Nanobody side chains against a Roseibium head-tail joining protein

How does a binder grip a surface where greasy rings lie among acidic side chains and exposed backbone? It must cover the nonpolar parts without stranding polar groups away from water. That is the problem at this site on the head-tail joining protein of an unclassified Roseibium. All structures and outcomes here are computed, and none has been confirmed by experiment.

Target sequence: MRSDIAQKAIDAAFSKLGVDGFYQPETGDPVPCKVLFSSDDDEPLDFGGKSRPVGRESVLKLRAAEVTPSKERVITIAETGAIYTIKSLPILSGCARLVWKFKAVAS

Starting nanobody: QVQLQESGGGLVQAGGSLRLSCAASGRTDSIKAMGWFRKAPGKEREFVAAIILSSGGTYYADSVKGRFAFSRDNAKNTVYLQMNSLKPEDTAVYYCVALPYGVRGFSSNKEDNYWGQGTQVTVSS

Predicted starting complex, target first:
Amino acid sequence: MRSDIAQKAIDAAFSKLGVDGFYQPETGDPVPCKVLFSSDDDEPLDFGGKSRPVGRESVLKLRAAEVTPSKERVITIAETGAIYTIKSLPILSGCARLVWKFKAVAS
Amino acid sequence: QVQLQESGGGLVQAGGSLRLSCAASGRTDSIKAMGWFRKAPGKEREFVAAIILSSGGTYYADSVKGRFAFSRDNAKNTVYLQMNSLKPEDTAVYYCVALPYGVRGFSSNKEDNYWGQGTQVTVSS
């Protein structure tokens, strides 16, 4: 009951704020998913374009219902073709544990 | 609960083009993504391309990237695969597949995906 409400809220956030991507597992076919970029890469000081120079690492989120990500696998952003390699151990976040959070590096 | 009908296959010479169609019917609002797989004689079924229906975002296997392109007609619940610069290696039965919401991926469990009957594409040299 409560996890259904949390999943709907998470789905709404990913729909509104996420971008389409494809996760490539070690074996098997690409997995379509929504990719949410964390504001950690866009430090609060980035009002009017003053970004911190640490943009080589991004914090990404994926929904657990869509993907079980692993370190060193890649995510391709569908619109741009940008490729991100997962560099940290993905950790389930939130009390409902419905969202993976990890660091990734664009190539 | 979702039915898929492929069409557009046929015989074509190398360098030619074909356009595959996949029309979906039934509970199409339950479909997250659609894709194409192909099966050539003596080879395993392989991923070709996919489209996420909510945004139109696409992904292509390296072997077809730049030669194949997705499009769609939302009014007809139909996706198209434009196949250009065809090579004999593209000869296969092409299968349309639909991935419903709640299913992790095209290869996670075939019973959870919807598959068409396939359409033959033959590219002669």

Residues are numbered sequentially along each chain, with no antibody numbering scheme. The nanobody's CDR2 loop covers target Phe22, while CDR1 and CDR3 converge on target Pro32. CDR3 also reaches a short target helix, Ala64 to Glu66. Each mutant is compared with the baseline, the best design so far. Swaps always refer to the nanobody.

1. What do Y59W and F106Y do together? Tyr59 in CDR2 rests against target Phe22, Pro30 and Thr76, and Phe106 in CDR3 lies on target Pro32. Predicted affinity falls sharply. No reliable binding pose emerges, so contacts cannot show whether the larger ring or the added hydroxyl is responsible.

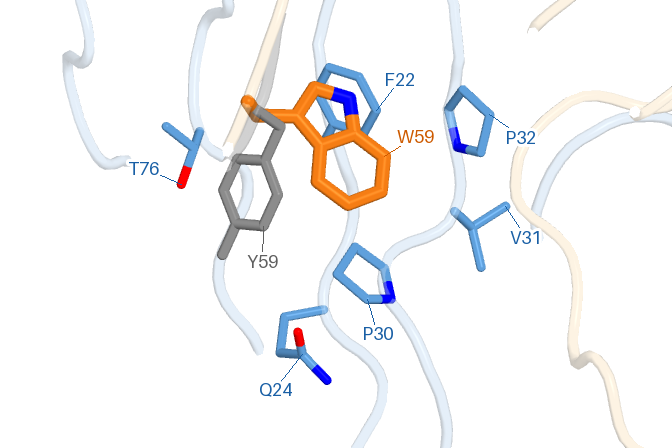
Y59W is laid onto the earlier pose near target Phe22, Pro30 and Thr76, with the old side chain gray, the new one orange and target residues blue. Each close-up shows one of several predicted models, with close polar atoms joined by dashes; the text counts only contacts that most of the models share.

2. How does Y59W fare alongside S55H? Ser55 in CDR2 hydrogen-bonds to target Asp20, and Tyr59 covers target Phe22 and its neighbors. This mutant is predicted to bind far worse. Its placement is again uncertain. Trp59 is the common suspect, though neither mutant tests it alone.

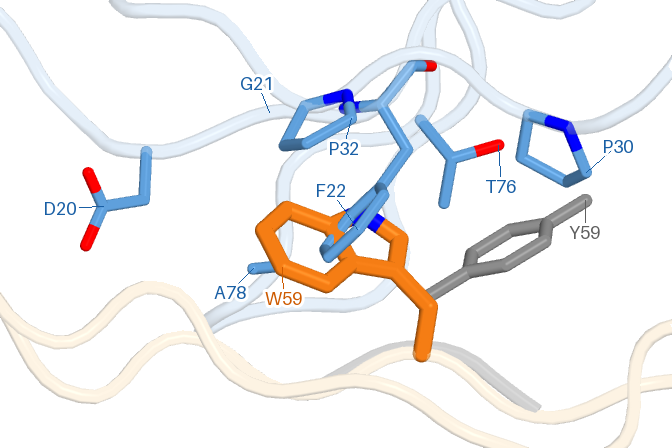
Y59W is overlaid on the earlier pose beside target Asp20, Phe22, Pro30 and Thr76.

3. What about S55N with Y59F? These alter the same partners of target Asp20 and Phe22, exchanging a hydroxyl for an amide and removing the hydroxyl from a ring. The result is a steep fall in predicted affinity. With no dependable pose, the cost of such modest changes goes unexplained.

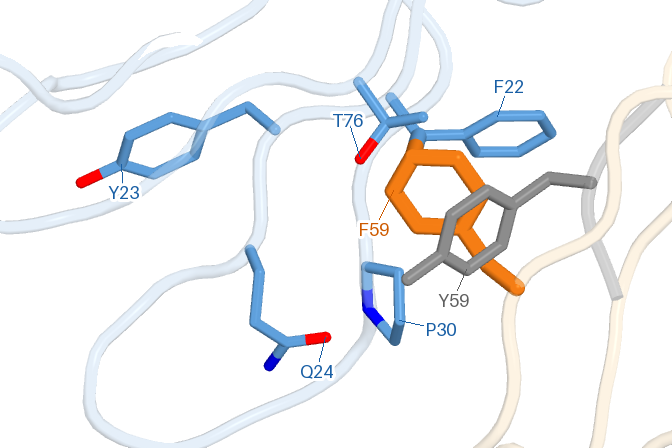
Y59F is shown with target Phe22, Gln24, Pro30 and Thr76.

4. What follows from T58E and F106L? Thr58 in CDR2 only grazes target Phe22 and Ala78, while Phe106 meets target Pro32. Predicted affinity drops a long way. The complex has no clear arrangement. An added negative charge near an acidic site could hurt, as could losing a ring that suits proline's flat face.

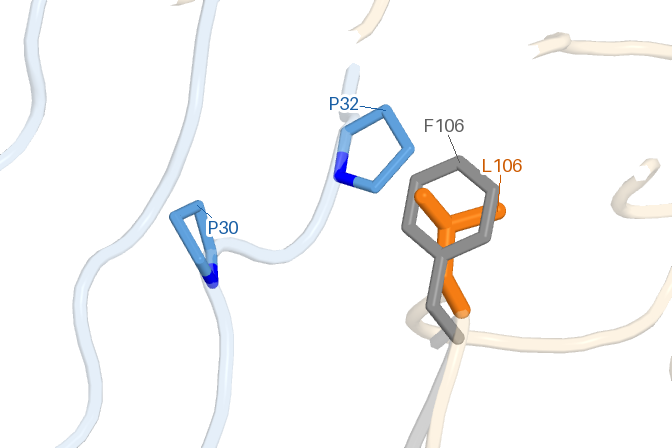
F106L is laid onto the earlier pose next to target Pro30 and Pro32.

5. How do I52W and R104L change things? Ile52 in CDR2 touches target Asp20, Phe22 and Pro32. Arg104 in CDR3 contacts target Val67 and hydrogen-bonds to target Thr68 and the Ala64 backbone. Predicted affinity rises, and this mutant becomes the baseline. Trp52 keeps the old contacts, extends to target Cys33 and Lys34, and hydrogen-bonds to the target's Gly21 backbone. Leu104 lies against target Ala65 and Glu66, and binder Ser55 gains target Glu79. The broad indole, with its NH donor, plausibly suits these strands, although the swaps are not separated.

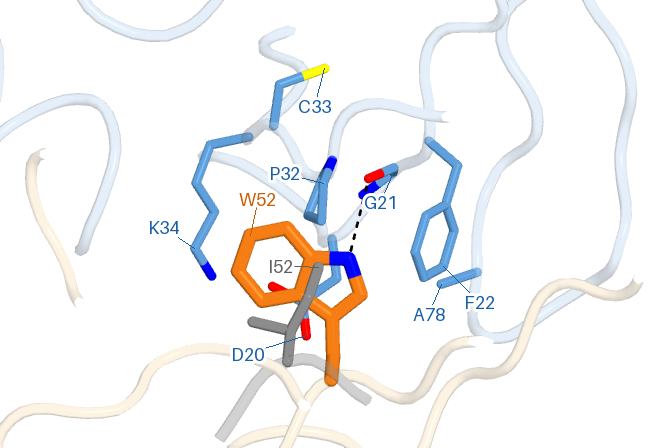
I52W is shown among target Asp20, Gly21, Phe22, Pro32, Cys33 and Lys34.

6. What is the effect of I51T and Y59D? Ile51 in CDR2 just brushes target Phe22, whereas Tyr59 spans target Phe22, Pro30 and Thr76. The pair is predicted to bind worse. Thr51 makes no lasting contact, and Asp59 retains only target Phe22. A short, charged side chain is probably poor cover for this largely nonpolar patch.

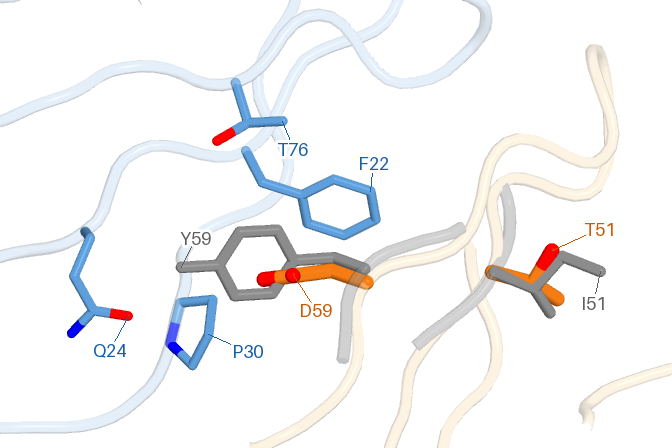
Y59D and I51T are shown with target Phe22, Gln24, Pro30 and Thr76.

7. Where do G57L and L99V lead? Gly57 in CDR2 skims target Phe22, Ala78 and Glu79, and Leu99 in CDR3 touches target Pro32. Predicted affinity falls heavily. Leu57 reaches target Gly21, Phe22 and Thr76 through Ala78, and binder Tyr59 gains a hydrogen bond to target Gln24. However, Val99 loses the target, and binder Ser55 loses target Glu79. New contacts may not repay a gap beside the proline or a crowded CDR2.

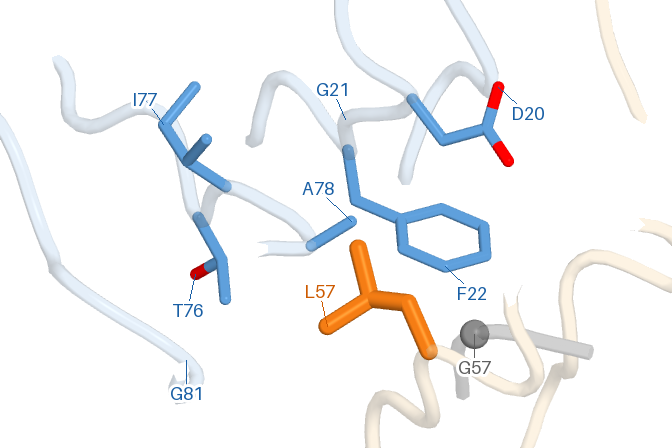
G57L is shown near target Gly21, Phe22, Thr76, Ile77 and Ala78.

8. What happens with A50W and W52F? Ala50 in CDR2 touches target Phe22, and Trp52 stretches across the target strands from Asp20 to Lys34. Predicted affinity goes down. Trp50 adds target Pro30 and Pro32, with a hydrogen bond to the Pro30 backbone, but binder Lys32 and Phe106 stop pressing on that Pro32. Phe52 lacks the bond to target Gly21. The new bulk may simply displace existing partners.

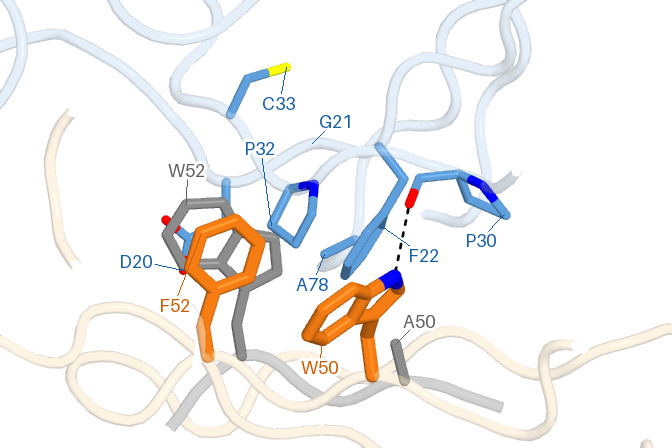
W52F and A50W are shown with target Gly21, Phe22, Pro30 and Pro32.

9. What do W52R and L104R bring? Trp52 covers target Phe22 and Pro32, and Leu104 meets target Ala65 and Glu66. The mutant is predicted to bind much worse, and no trustworthy pose is found. It differs from the starting nanobody only at position 52, which implicates Arg52. A flexible, charged chain seems ill suited to these rings, even with target Asp20 nearby.

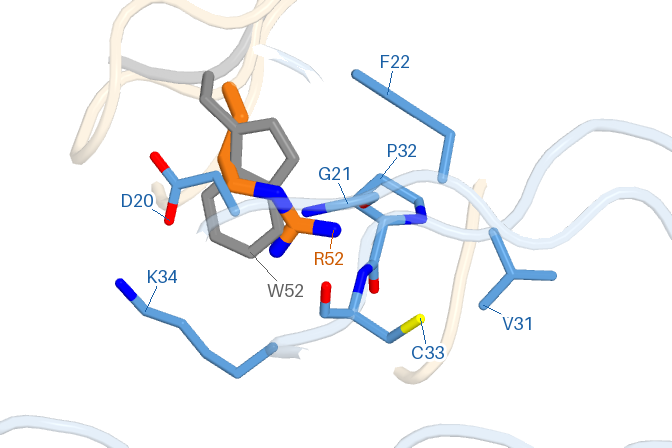
W52R is overlaid on the earlier pose among target Asp20, Phe22, Pro32 and Lys34.

10. How does the baseline respond to G57I and L104P? Gly57 sits at the fringe near target Ala78 and Glu79, and Leu104 lies on the target helix. A large fall in predicted affinity follows. Ile57 contacts target Ala78 and Glu79, but binder Ser54 loses its hydrogen bond to target Asp20, and binder Ser55 loses Glu79. Pro104 only skims target Val31 and Glu66. Both swaps restrict the backbone and could reshape their loops.

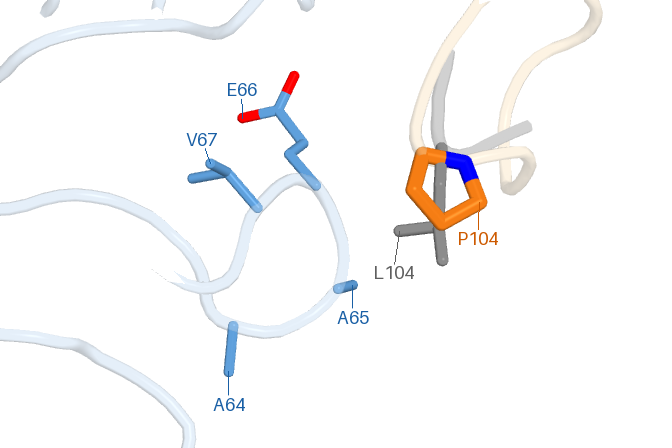
L104P is shown beside target Ala64, Ala65, Glu66 and Val67.

11. What comes of K32N with W52F? Lys32 in CDR1 forms a salt bridge with target Glu66, touches target Pro32 and hydrogen-bonds to its backbone. Trp52 bonds to target Gly21. Predicted affinity plunges. Asn32 holds no stable contact, and Phe52 loses target Gly21, Cys33 and Lys34. Binder Ala33, Ser54 and Ser55 shed contacts too. Asparagine likely lacks the reach and charge to stand in for lysine.

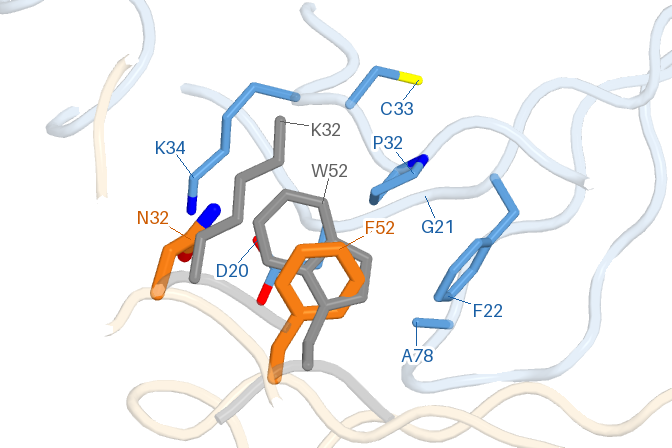
W52F and K32N are shown with target Asp20, Gly21, Phe22, Pro32 and Lys34.

12. What do A33D and L104I do? Ala33 in CDR1 touches target Pro32, and Leu104 contacts target Ala65 and Glu66. This design is predicted to bind worse. Asp33 still meets the proline and Ile104 keeps only target Glu66, while binder Lys32 loses its salt bridge and its hold on the proline. The neighboring carboxylate may divert that lysine.

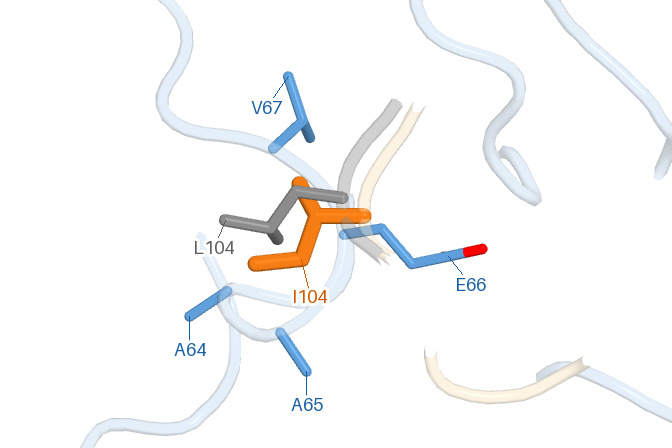
L104I is shown against target Ala64, Ala65, Glu66 and Val67.

13. And I31L with L104R? Ile31 in CDR1 has no consistent target contact, and Leu104 rests on target Ala65 and Glu66. Predicted affinity rises, so both swaps enter the baseline. Leu31 also stays off the target. Arg104 hydrogen-bonds to target Thr68 and the backbone of Ala64 and Ala65, and lies along target Glu66 and Val67. Its guanidinium probably suits the carbonyls at this helix end, though Leu31 could help indirectly. This suggests that tryptophan drove the gain in mutant 5.

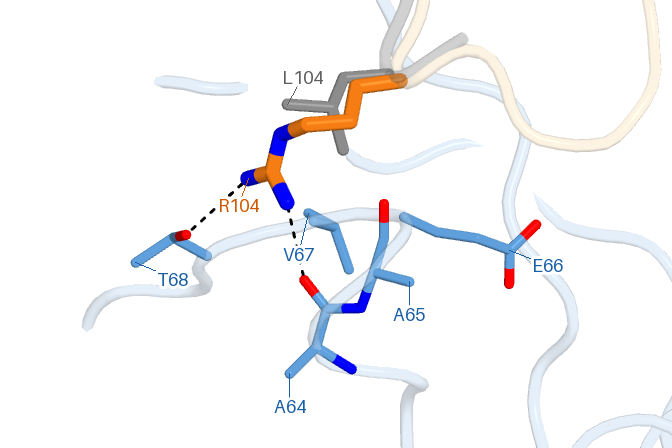
L104R is shown with target Ala64, Ala65, Glu66, Val67 and Thr68.

14. How do Y59L and F106G compare with this baseline? Tyr59 covers target Phe22, Pro30 and Thr76, and Phe106 covers target Pro32. The mutant is predicted to bind far worse. Leu59 keeps the same partners, but Gly106 leaves the proline, and binder Arg104 loses its contacts with target Ala64, Glu66 and Val67. Phe106 may therefore help brace CDR3, although Leu59 could share the cost.

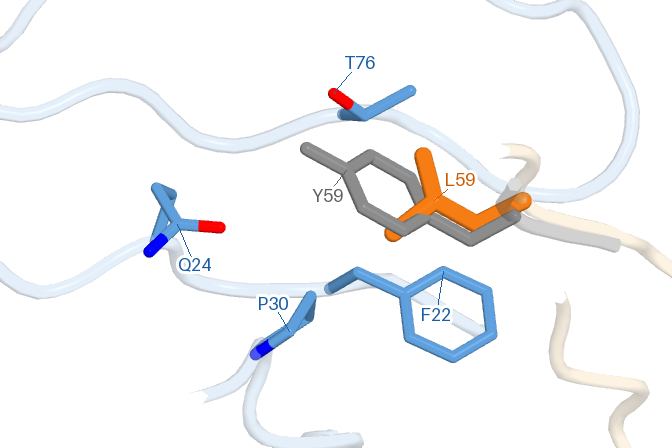
Y59L is shown near target Phe22, Gln24, Pro30 and Thr76.

15. What results from A50I and W52K? Ala50 and Trp52 both touch target Phe22, and the tryptophan also bonds to target Gly21. Predicted affinity falls steeply. No convincing pose remains to inspect. Lysine may share arginine's difficulty at position 52, and Ile50 may crowd the target's ring.

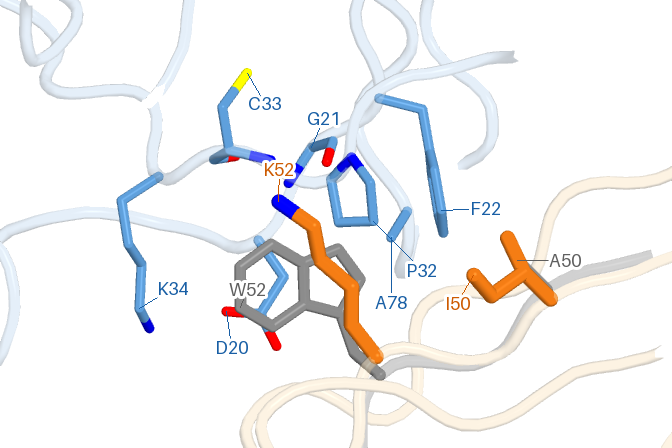
W52K and A50I are laid onto the earlier pose by target Asp20, Gly21, Phe22 and Pro32.

16. What about W52P and R104S? Trp52 spans the target strands, and Arg104 bonds around the end of the target helix. The loss in predicted affinity is large. Pro52 touches only target Asp20, Phe22 and Ala78, and Ser104 only target Glu66. Binder Ser54 gains a hydrogen bond to target Lys34, apparently too little to offset shortening both long side chains.

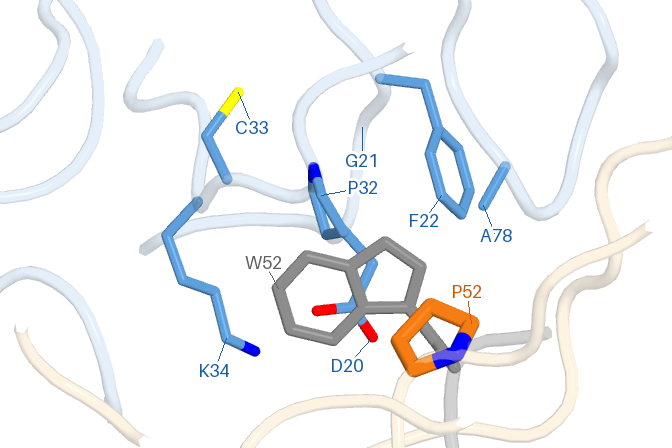
W52P is shown among target Asp20, Phe22, Pro32, Lys34 and Ala78.

17. How do G57N and F106M fare? Gly57 lightly meets target Phe22, Ala78 and Glu79, and Phe106 sits on target Pro32. They are predicted to bind much worse. Asn57 bonds to target Asp20 and touches Ala78 and Glu79, while binder Ser54 and Ser55 lose Asp20 and Glu79, respectively. Met106 shifts to target Thr68, and binder Arg104 loses target Val67. Asparagine seems merely to trade contacts, while methionine abandons the proline.

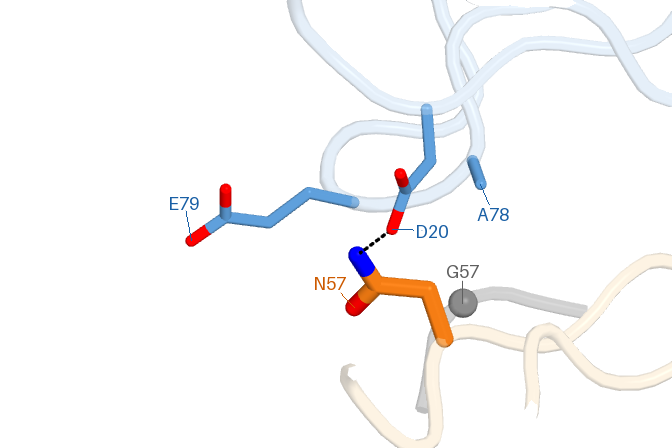
G57N is shown with target Asp20, Ala78 and Glu79.

18. What do W52F and S107N do together? Trp52 bonds to target Gly21 and reaches Cys33 and Lys34, while Ser107 in CDR3 now only grazes target Asp29. Predicted affinity falls sharply. Asn107 stays just as marginal. Phe52 touches target Ala78 but loses the hydrogen bond, Cys33 and Lys34, and binder Ala33 leaves target Pro32. The smaller ring without an NH is the likelier cause, though Phe52 never appears as a lone swap.

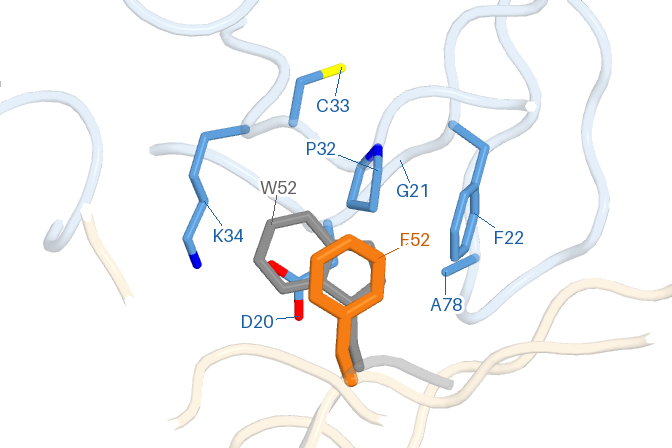
W52F is shown with target Asp20, Gly21, Phe22, Pro32, Cys33 and Lys34.

The best design is mutant 13, which carries I31L and I52W, with the original Arg104 restored. It has a confidently modelled interface and is predicted to bind far better than the start.

Final nanobody: QVQLQESGGGLVQAGGSLRLSCAASGRTDSLKAMGWFRKAPGKEREFVAAIWLSSGGTYYADSVKGRFAFSRDNAKNTVYLQMNSLKPEDTAVYYCVALPYGVRGFSSNKEDNYWGQGTQVTVSS

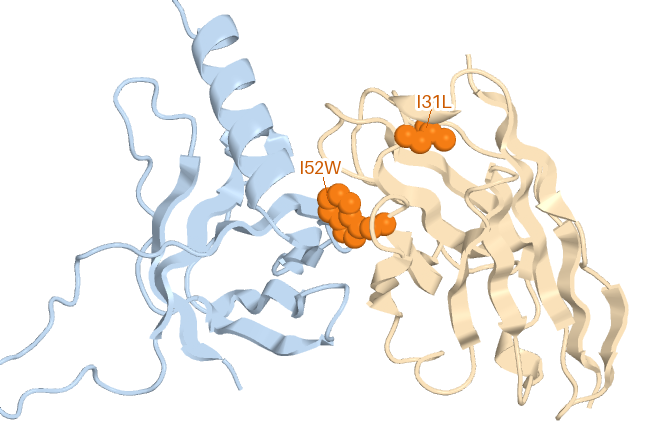
The final complex shows the target in pale blue, the binder in pale orange and the side chains that differ from the start as orange spheres.

What does this target want? The predictions favor nonpolar cover over target Phe22, Pro30 and Pro32, surrounded by well-placed hydrogen-bond donors. On the binder, that means tryptophan at 52 to span the strands and bond to backbone, tyrosine at 59, and phenylalanine at 106 and leucine at 99 against the target's Pro32. Framework Phe37 and Phe47, never varied, meet target Asp29 and Pro30.

Around that core, the predictions favor binder Lys32 for target Glu66, binder Arg104 for the helix end, and serines at 54 and 55 for target Asp20. Small residues appear to suit binder positions 33, 50 and 57. They disfavor charged or smaller replacements for Trp52, acids at binder positions 33 and 59, and added bulk that gains contacts while displacing others. Because the swaps come in pairs, these preferences for individual positions remain inferences.